Q: The target is a glutaredoxin related protein from Bacillaceae: MKIVLYSKENCCLCDEAKDILRELQVEWEEVDIYKDERLLERYHLMIPVIEMNGDIVAYGRIHKDVIRKRLQQIRSS

The starting antibody Fv is: VH: EVTLKESGPALVKPTQTLTLTCTFSGFSLATSGVAVGWIRQPPGKALEWLANILVEDIKDYNPSLKNRLTISKDTSKNQVVLTMTNMDPVDTATYYCARYGPKGLTVWGQGTMVTVSS VL: DIQMTQSPSSLSASVGDRVTITCLASEDIDDELAWYQQKPGKAPKLLIYAASNLLSGVPSRFSGSGSGTDYTLTISSLQPEDFATYYCQQLFTALTTFGGGTKVEIK

The predicted pose of the binder on its target:
């Protein structure tokens, strides 16, 4: 399972998203969208964005229950 | 140069469904992940956000109007479409579409006035 | 929902005056705030993004400041072309909201 967090610096919602991922004890790759013009254009309105196996599962103000349920679905399929 | 133009009826009767189209020029919706929003403004009143369509067909709606609004992309026509059901005279407004850039709503259409009356 | 309370709703000023307009957010919006200018019969025009950054081409007499819940737009020396209505917009959440607007009128 590949988990990617699209983020930026000085982002309180991004910090909240990282806290959720830590609490769920998962590993992730963090990608700063300001280092790539294509990512910035794509995600600037949505950050933080959590992607699992290439699919967007949550964005913006992220809730732990949503991430937990999605992880359970992927692990049971 | 990117431009947006709203189109739709100038007059709608109460209870009817409004369909508005935002047509893009100088830019392809099929090949980019840009966000597009709809905003309205009743005469002499404040701007009110209605809906956004984001990447991957993700959609967000103003909660007070959520049950009445539908936003979609038609990439073959390079258009974003808004429908609003059960129109009422209080919905009389200028309707704008606008494109989000990293800095905010950087490109706006000219707006289209929609009057709701018998 | 994040509510944006903009004040004043209108003001009268003379050319050369310093004008300040405030937006209060119902929660901390992490500087994710834009300011727009709108002239009668025209679409809004973006002036300031991320609370304090001037968009290219915007005169330096415009400035944005604030943090957390409290944000201010300042025009240091009002010009005839600045008589317009000004709006803030929070972009912190996907359910974005505009302030109620501030109409700046000639005295």
């Amino acid at each position: 399972m590949k988990i990617v967090l699209y983020s930026k610096e000085n982002c309180c919602l991004c910090d909240e998203a990282k806290d959720i991922l830590r609490e769920l004890q998962v590993e992730w790759e963090e990608v700063d969208i300001y280092k790539d013009e294509r990512l910035l254009e794509r995600y600037h309105l949505m950050i933080p964005v959590i992607e699992m196996n290439g699919d967007i599962v949550a964005y913006g103000r992220i809730h732990k229950d949503v991430i937990r349920k999605r992880l359970q679905q992927i692990r049971s399929s | 140069e990117v431009t947006l133009k709203e189109s739709g009826p100038a007059l709608v009767k109460p209870t009817q469904t409004l369909t508005l189209t935002c047509t893009f020029s100088g830019f392809s919706l099929a090949t980019s992940g840009v966000a597009v929003g709809w905003i309205r403004q009743p005469p002499g009143k404040a701007l009110e956000w209605l809906a956004n369509i984001l990447v991957e067909d993700i959609k967000d709606y103003n909660p007070s109007l959520k049950n009445r609004l539908t936003i979609s992309k038609d990439t073959s026509k390079n258009q974003v479409v808004l429908t609003m059901t059960n129109m009422d005279p209080v919905d009389t407004a200028t309707y704008y579409c606008a494109r989000y850039g990293p800095k905010g709503l950087t490109v706006w259409g000219q707006g289209t006035m929609v009057t709701v009356s018998s | 929902d994040i509510q944006m309370t903009q004040s004043p709703s209108s003001l009268s000023a003379s050319v050369g005056d310093r004008v300040t307009i405030t937006c209060l957010a119902s929660e901390d919006i992490d500087d994710e705030l834009a300011w727009y200018q709108q002239k009668p019969g025209k679409a809004p025009k973006l002036l300031i993004y991320a609370a304090s950054n001037l968009l290219s081409g915007v005169p330096s007499r415009f400035s944005g400041s604030g943090s957390g819940t409290d944000y201010t737009l300042t025009i240091s020396s009002l010009q005839p072309e600045d008589f317009a209505t000004y709006y803030c917009q929070q972009l912190f959440t996907a359910l974005t909201t505009f302030g109620g607007g501030t109409k700046v009128e000639i005295k």

A: Every structure and effect on binding here is computed, not measured.

Q: Numbering runs sequentially along each chain; H: and L: mark the binder's heavy and light chains, and unprefixed residues are the target's. In CDR-H2, H:Val55 rests against Arg42, Tyr43 and Met46. True or false: H:valine 55 to proline strengthens binding.

A: True, predicted binding improves, making this the parent for further replacements. Proline keeps the Arg42 and Met46 contacts and may help by stiffening the loop.

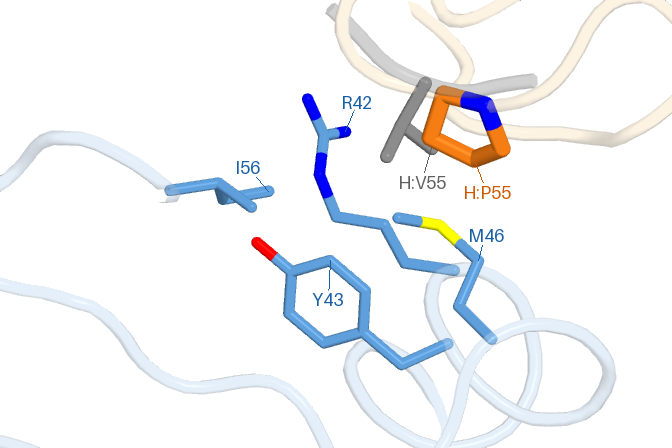
H:valine 55 (gray) to proline (orange), with target residues Arg42, Tyr43, Met46 and Ile56 in blue. These views use one predicted model apiece and draw its polar contacts as dashes; the text counts only contacts that most of the models share.

Q: Next come H:isoleucine 58 to leucine, H:proline 102 to tyrosine, L:aspartate 30 to phenylalanine and L:leucine 91 to tryptophan. The originals touch Tyr59, Leu40 and His44, Cys12, and Leu45, respectively. Tell me if this compromises binding.

A: Yes, modelled binding is compromised. The hydrogen bond to Cys12's backbone and H:Arg99's salt bridge with Glu41 disappear, probably outweighing the added packing.

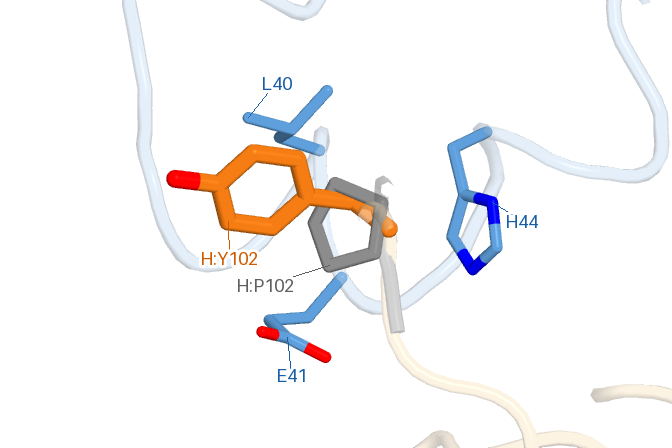
H:proline 102 to tyrosine, beside Leu40, Glu41 and His44.

Q: Tell me whether H:isoleucine 58 to methionine, H:arginine 99 to tryptophan, L:aspartate 30 to tyrosine and L:threonine 93 to serine affect binding. The first three contact Tyr59, Glu41 and Cys12; the threonine grazes Leu45 and Arg61.

A: They seem to: predicted binding weakens greatly. Tyrosine keeps the Cys12 hydrogen bond, but tryptophan cannot pair with Glu41's charge, one plausible cause.

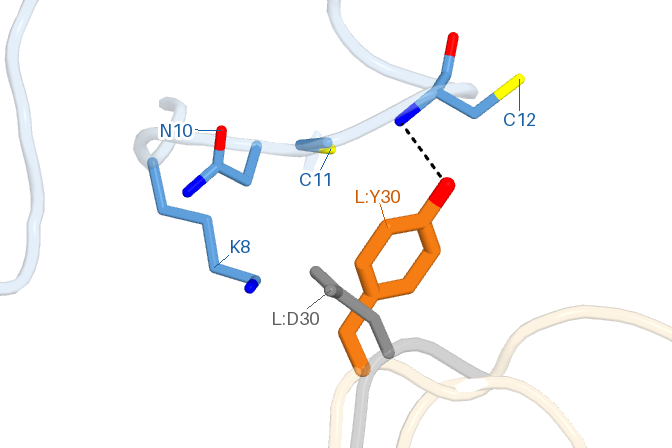
L:aspartate 30 to tyrosine near Asn10 and Cys12, with the parent overlaid on the new pose.

Q: In CDR-H3, H:Gly101's backbone hydrogen-bonds to His44. True or false: H:glycine 101 to arginine strengthens binding.

A: False; computed binding is essentially unchanged, so the parent stays. Arginine keeps that bond and adds a salt bridge to Glu41, perhaps of little value because H:Arg99 already supplies one.

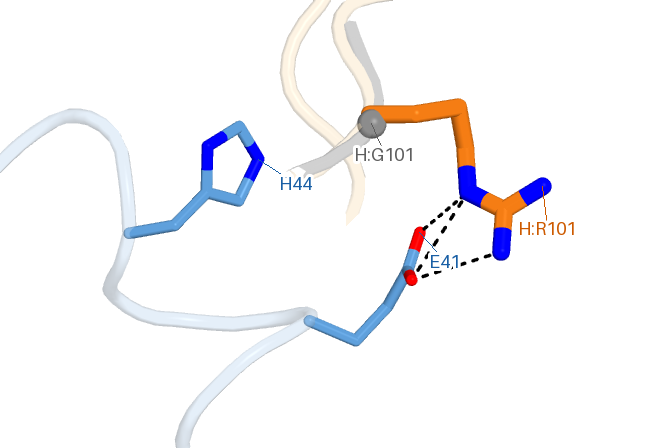
H:glycine 101 to arginine, beside Glu41 and His44.

Q: Now H:glycine 101 to arginine joins H:glutamate 56 to glycine, L:aspartate 30 to glutamate and L:threonine 93 to isoleucine. H:Glu56 pairs with Arg42 and touches Ile56; the others sit as before. Does this compromise binding?

A: It doesn't; predicted binding strengthens, and this becomes the parent. H:Arg101 pairs with Glu41, L:Glu30 keeps the Cys12 bond, and the Arg42 salt bridge goes. The contacts don't single out a cause.

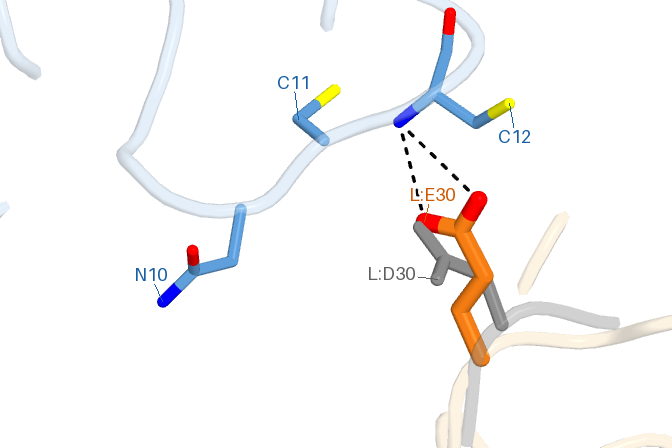
L:aspartate 30 to glutamate, beside Asn10, Cys11 and Cys12.

Q: In CDR-H1, H:Ala35 just reaches Leu45. Tell me whether H:alanine 35 to valine affects binding.

A: It doesn't appear to in the predictions. Valine skims Glu41, Arg42, His44 and Leu45, presumably too lightly to matter.

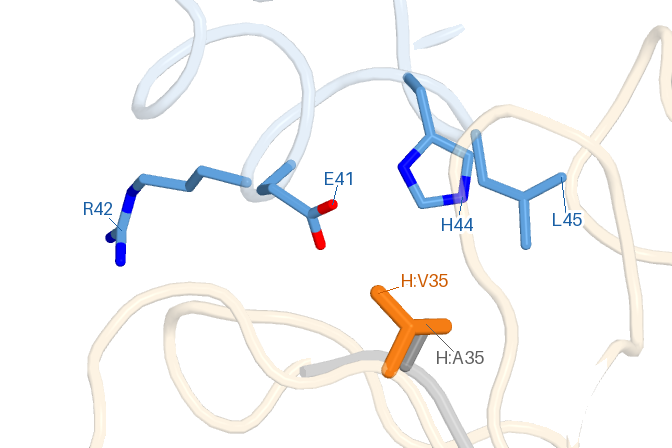
H:alanine 35 to valine, near Glu41, Arg42, His44 and Leu45.

Q: Take H:asparagine 52 to glycine, H:leucine 54 to tyrosine, H:arginine 99 to glycine and L:alanine 94 to methionine. Leucine contacts Met46, arginine pairs with Glu41, and the others brush Leu45. True or false: binding strengthens.

A: False; modelled binding gets much weaker. Tyrosine and methionine add packing, which probably cannot repay losing H:Arg99's salt bridge and H:Asp60's hydrogen bond to Tyr59.

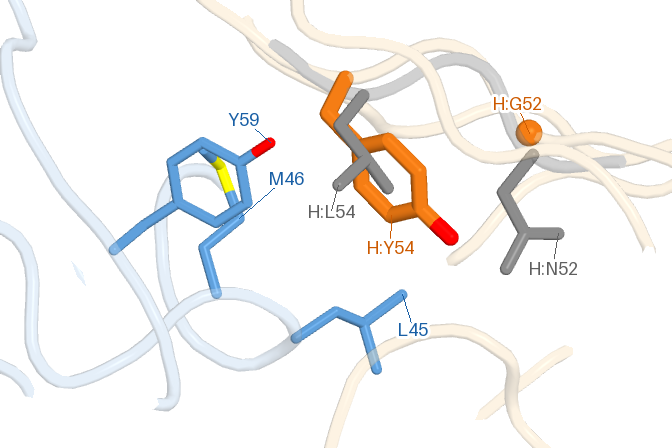
H:leucine 54 to tyrosine and H:asparagine 52 to glycine, near Leu45, Met46 and Tyr59.

Q: In CDR-L3, L:Ala94 lightly touches Leu45 and Tyr59. Tell me if L:alanine 94 to tyrosine compromises binding.

A: Yes, predicted binding suffers. The ring settles against Tyr59, so the contacts don't explain the loss.

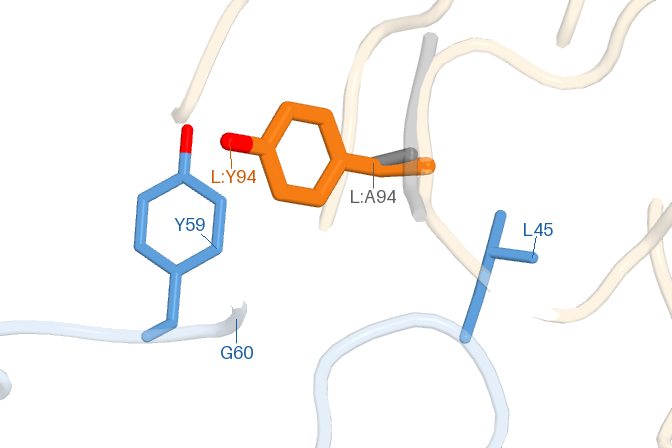
L:alanine 94 to tyrosine, beside Leu45, Tyr59 and Gly60.

Q: Neighbouring L:Ile93 grazes Leu13 and Arg61. Does L:isoleucine 93 to glutamate affect binding?

A: It seems to: computed binding weakens. Glutamate forms a salt bridge with Arg61, but L:Thr96 loses its packing against Leu45. Arg61 already pairs with L:Glu27, so another acid may offer little.

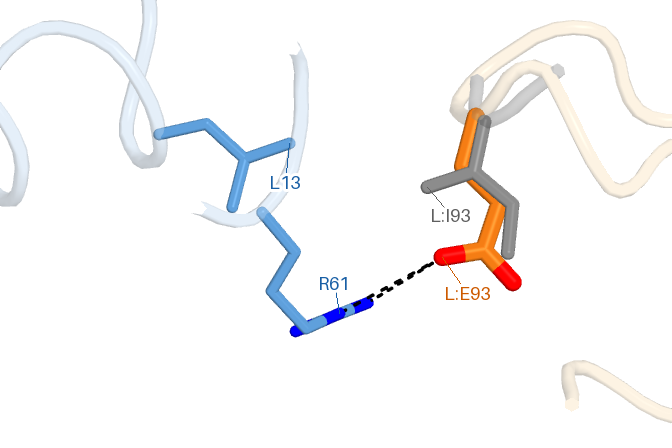
L:isoleucine 93 to glutamate, beside Leu13 and Arg61.

Q: In CDR-H1, H:Ser32 has no lasting target contact. True or false: H:serine 32 to asparagine strengthens binding.

A: False; predicted binding is essentially unchanged. Asparagine only brushes Arg42, suggesting a peripheral position.

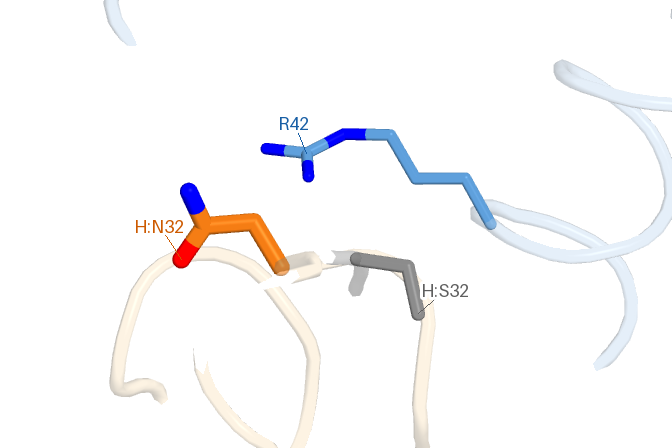
H:serine 32 to asparagine, near Arg42.

Q: Consider H:proline 55 to tryptophan, H:proline 102 to phenylalanine, L:glutamate 30 to tryptophan and L:threonine 96 to tryptophan. The prolines lie along the Leu40 to Met46 stretch, glutamate bonds to Cys12, and threonine meets Leu45. Is binding compromised?

A: Yes, predicted binding is severely compromised. The binder cannot be placed reliably, so its contacts are unknown; four bulky aromatics may simply not fit.

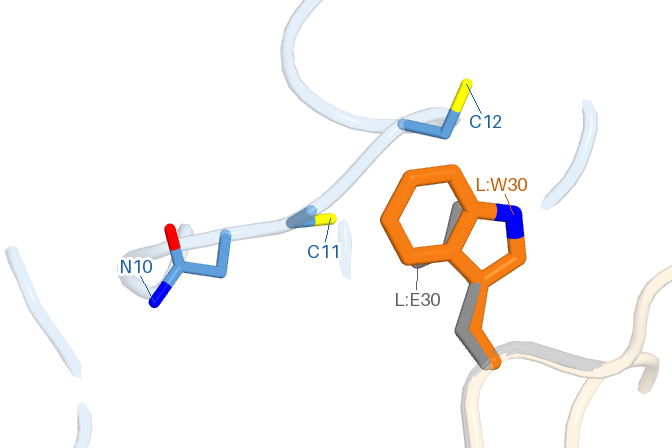
L:glutamate 30 to tryptophan, overlaid on the parent's pose near Asn10, Cys11 and Cys12.

Q: Tell me whether H:leucine 54 to isoleucine, H:arginine 99 to lysine, L:leucine 91 to tryptophan and L:phenylalanine 92 to tryptophan affect binding. The originals contact Met46, Glu41, Leu45 and Leu13, respectively.

A: They seem to: modelled binding weakens sharply. All four contacts survive, including the salt bridge, though L:Thr96 loses its Leu45 packing. Crowding by the tryptophans is possible, but no replacement is isolated.

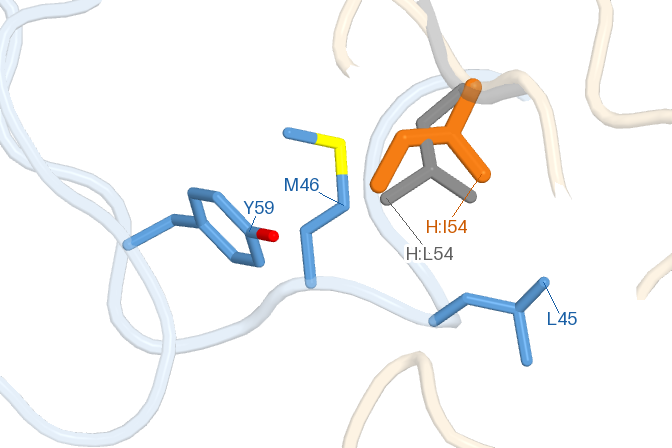
H:leucine 54 to isoleucine, near Leu45, Met46 and Tyr59.

Q: Another design has H:isoleucine 58 to leucine, H:aspartate 60 to glutamate, L:phenylalanine 92 to tyrosine and L:threonine 96 to valine. Isoleucine touches Met46 and Tyr59, aspartate hydrogen-bonds to Tyr59, phenylalanine meets Leu13, and threonine meets Leu45. True or false: binding strengthens.

A: True, predicted binding improves, giving a new parent. H:Glu60 both bonds to and lies against Tyr59, H:Leu58 covers Ile56 and Tyr59, and L:Tyr92 keeps Leu13. L:Ala94 now presses on Leu45, which L:Val96 only grazes. Together these conservative replacements may refine the fit.

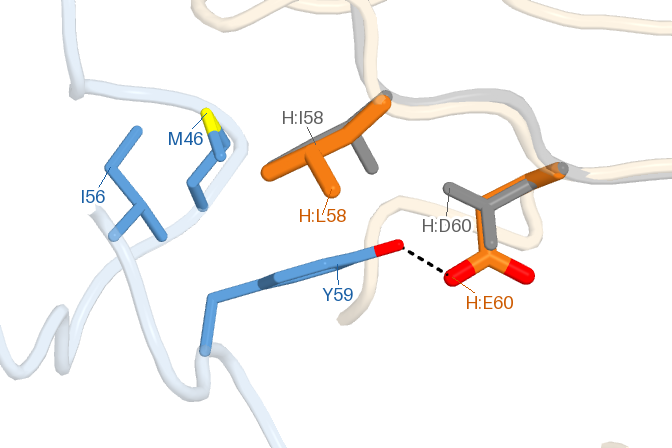
H:isoleucine 58 to leucine and H:aspartate 60 to glutamate, beside Met46, Ile56 and Tyr59.

Q: Tell me if H:lysine 59 to leucine, H:arginine 99 to isoleucine, H:arginine 101 to tyrosine and L:glutamate 27 to glutamine compromise binding. Lysine skims Tyr59, both arginines pair with Glu41, and glutamate pairs with Arg61.

A: Yes, computed binding falls steeply. Tyrosine touches Glu41 and glutamine hydrogen-bonds to Arg61, probably poor substitutes for the salt bridges.

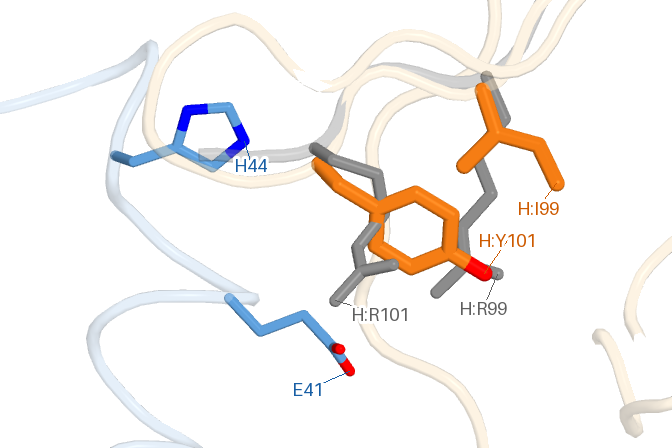
H:arginine 101 to tyrosine and H:arginine 99 to isoleucine, near Glu41 and His44.

Q: H:Ala35 still just reaches Leu45. Does H:alanine 35 to phenylalanine affect binding?

A: It seems to: predicted binding weakens greatly, although the ring contacts Leu45 and Met46. Since valine is tolerated in an earlier parent, space is probably limited.

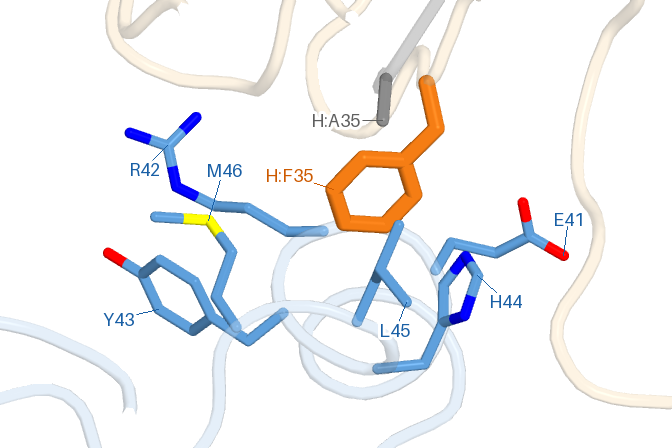
H:alanine 35 to phenylalanine, beside Glu41 through Met46.

Q: That same replacement now joins H:proline 55 to leucine, H:glycine 56 to glutamate and H:leucine 58 to isoleucine. Proline contacts Arg42 and Met46, glycine grazes Arg42 and Ile56, and leucine covers Ile56 and Tyr59. True or false: binding strengthens.

A: False; modelled binding is weaker than the parent's. H:Glu56 regains the Arg42 salt bridge but approaches the like-charged Glu51, while H:Arg99 loses its Glu41 pairing. Both may contribute, alongside phenylalanine's bulk.

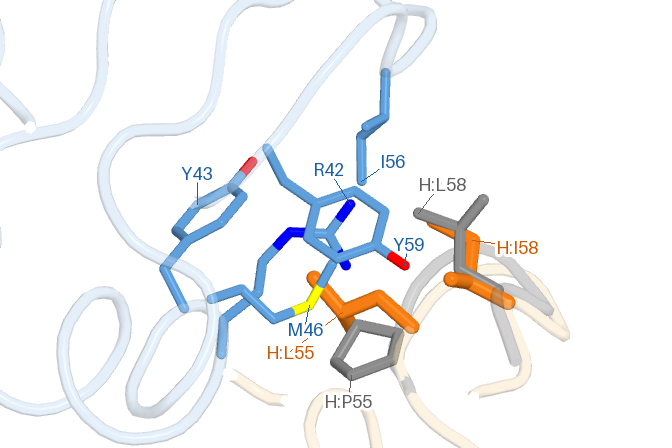
H:proline 55 to leucine and H:leucine 58 to isoleucine, near Arg42, Met46, Ile56 and Tyr59.

Q: H:Glu60 bonds to and rests against Tyr59. Tell me if H:glutamate 60 to glutamine compromises binding.

A: Yes, predicted binding drops sharply. The hydrogen bond remains, but the Tyr59 packing goes, as does L:Ala94's against Leu45. A charged carboxylate may hold the tyrosine hydroxyl better than an amide does.

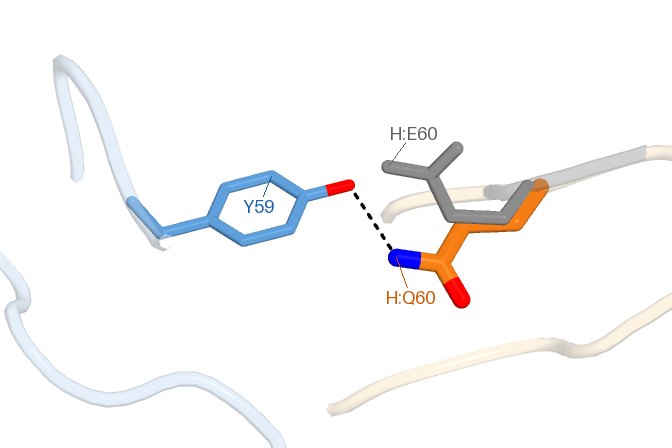
H:glutamate 60 to glutamine, beside Tyr59.

Q: Do H:alanine 30 to serine, H:leucine 54 to valine, H:proline 55 to valine and L:tyrosine 92 to leucine affect binding? Alanine has no stable contact, leucine meets Met46 and Tyr59, proline meets Arg42 and Met46, and tyrosine meets Leu13.

A: They seem to: computed binding weakens greatly. H:Val54 no longer reaches Tyr59, while the other contacts persist. That gap and undoing the favorable proline may both matter.

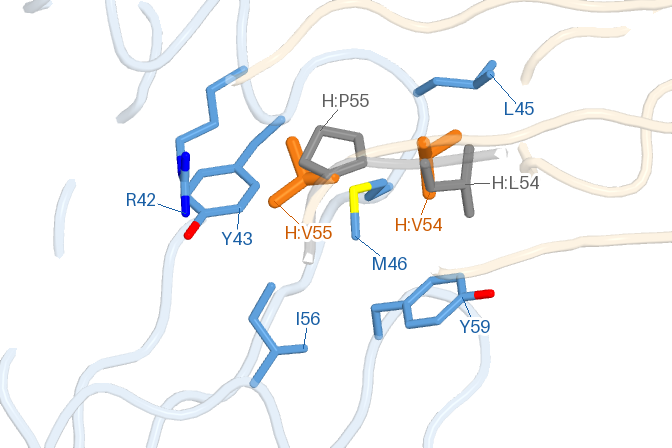
H:proline 55 to valine and H:leucine 54 to valine, near Arg42, Met46 and Tyr59.

Q: Which design is best overall?

A: The current parent, with a confidently modelled interface and far better predicted binding than the start. It carries H:Pro55, H:Gly56, H:Leu58, H:Glu60, H:Arg101, L:Glu30, L:Tyr92, L:Ile93 and L:Val96.

Its sequence is: VH: EVTLKESGPALVKPTQTLTLTCTFSGFSLATSGVAVGWIRQPPGKALEWLANILPGDLKEYNPSLKNRLTISKDTSKNQVVLTMTNMDPVDTATYYCARYRPKGLTVWGQGTMVTVSS VL: DIQMTQSPSSLSASVGDRVTITCLASEDIEDELAWYQQKPGKAPKLLIYAASNLLSGVPSRFSGSGSGTDYTLTISSLQPEDFATYYCQQLYIALVTFGGGTKVEIK

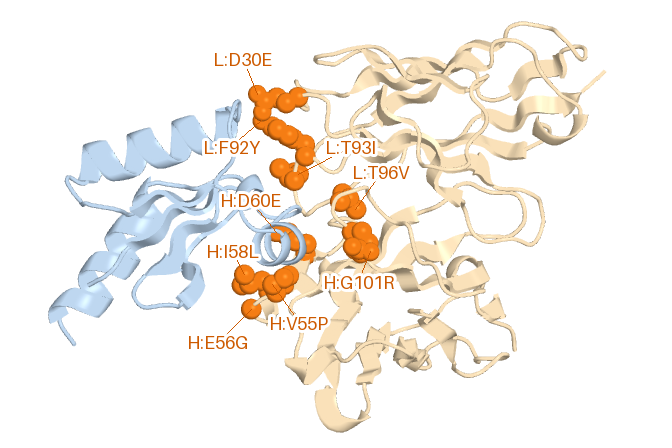
The final complex, with the target pale blue, the binder pale orange and replaced side chains as orange spheres.

Q: What does this target want from a binder?

A: The predictions favor a close-fitting nonpolar patch: H:Leu54, H:Pro55 and H:Leu58 over Met46, Ile56 and Tyr59, with H:Tyr100, L:Leu91 and a small L:Ala94 around Leu45. H:Pro102 covers Leu40 and His44, and an aromatic at L:92 meets Leu13.

Around these, they favor a carboxylate at H:60 for Tyr59 and arginine at H:99 for Glu41, though the latter changes only in combinations. The best design also keeps CDR-L1 acids facing Arg61, Lys8 and Cys12's backbone. Single replacements most clearly support H:Pro55 and H:Glu60.

The predictions disfavor large rings at H:35 and L:94, an acid at L:93, and several bulky aromatics added together. An extra contact or salt bridge alone does not ensure better predicted binding.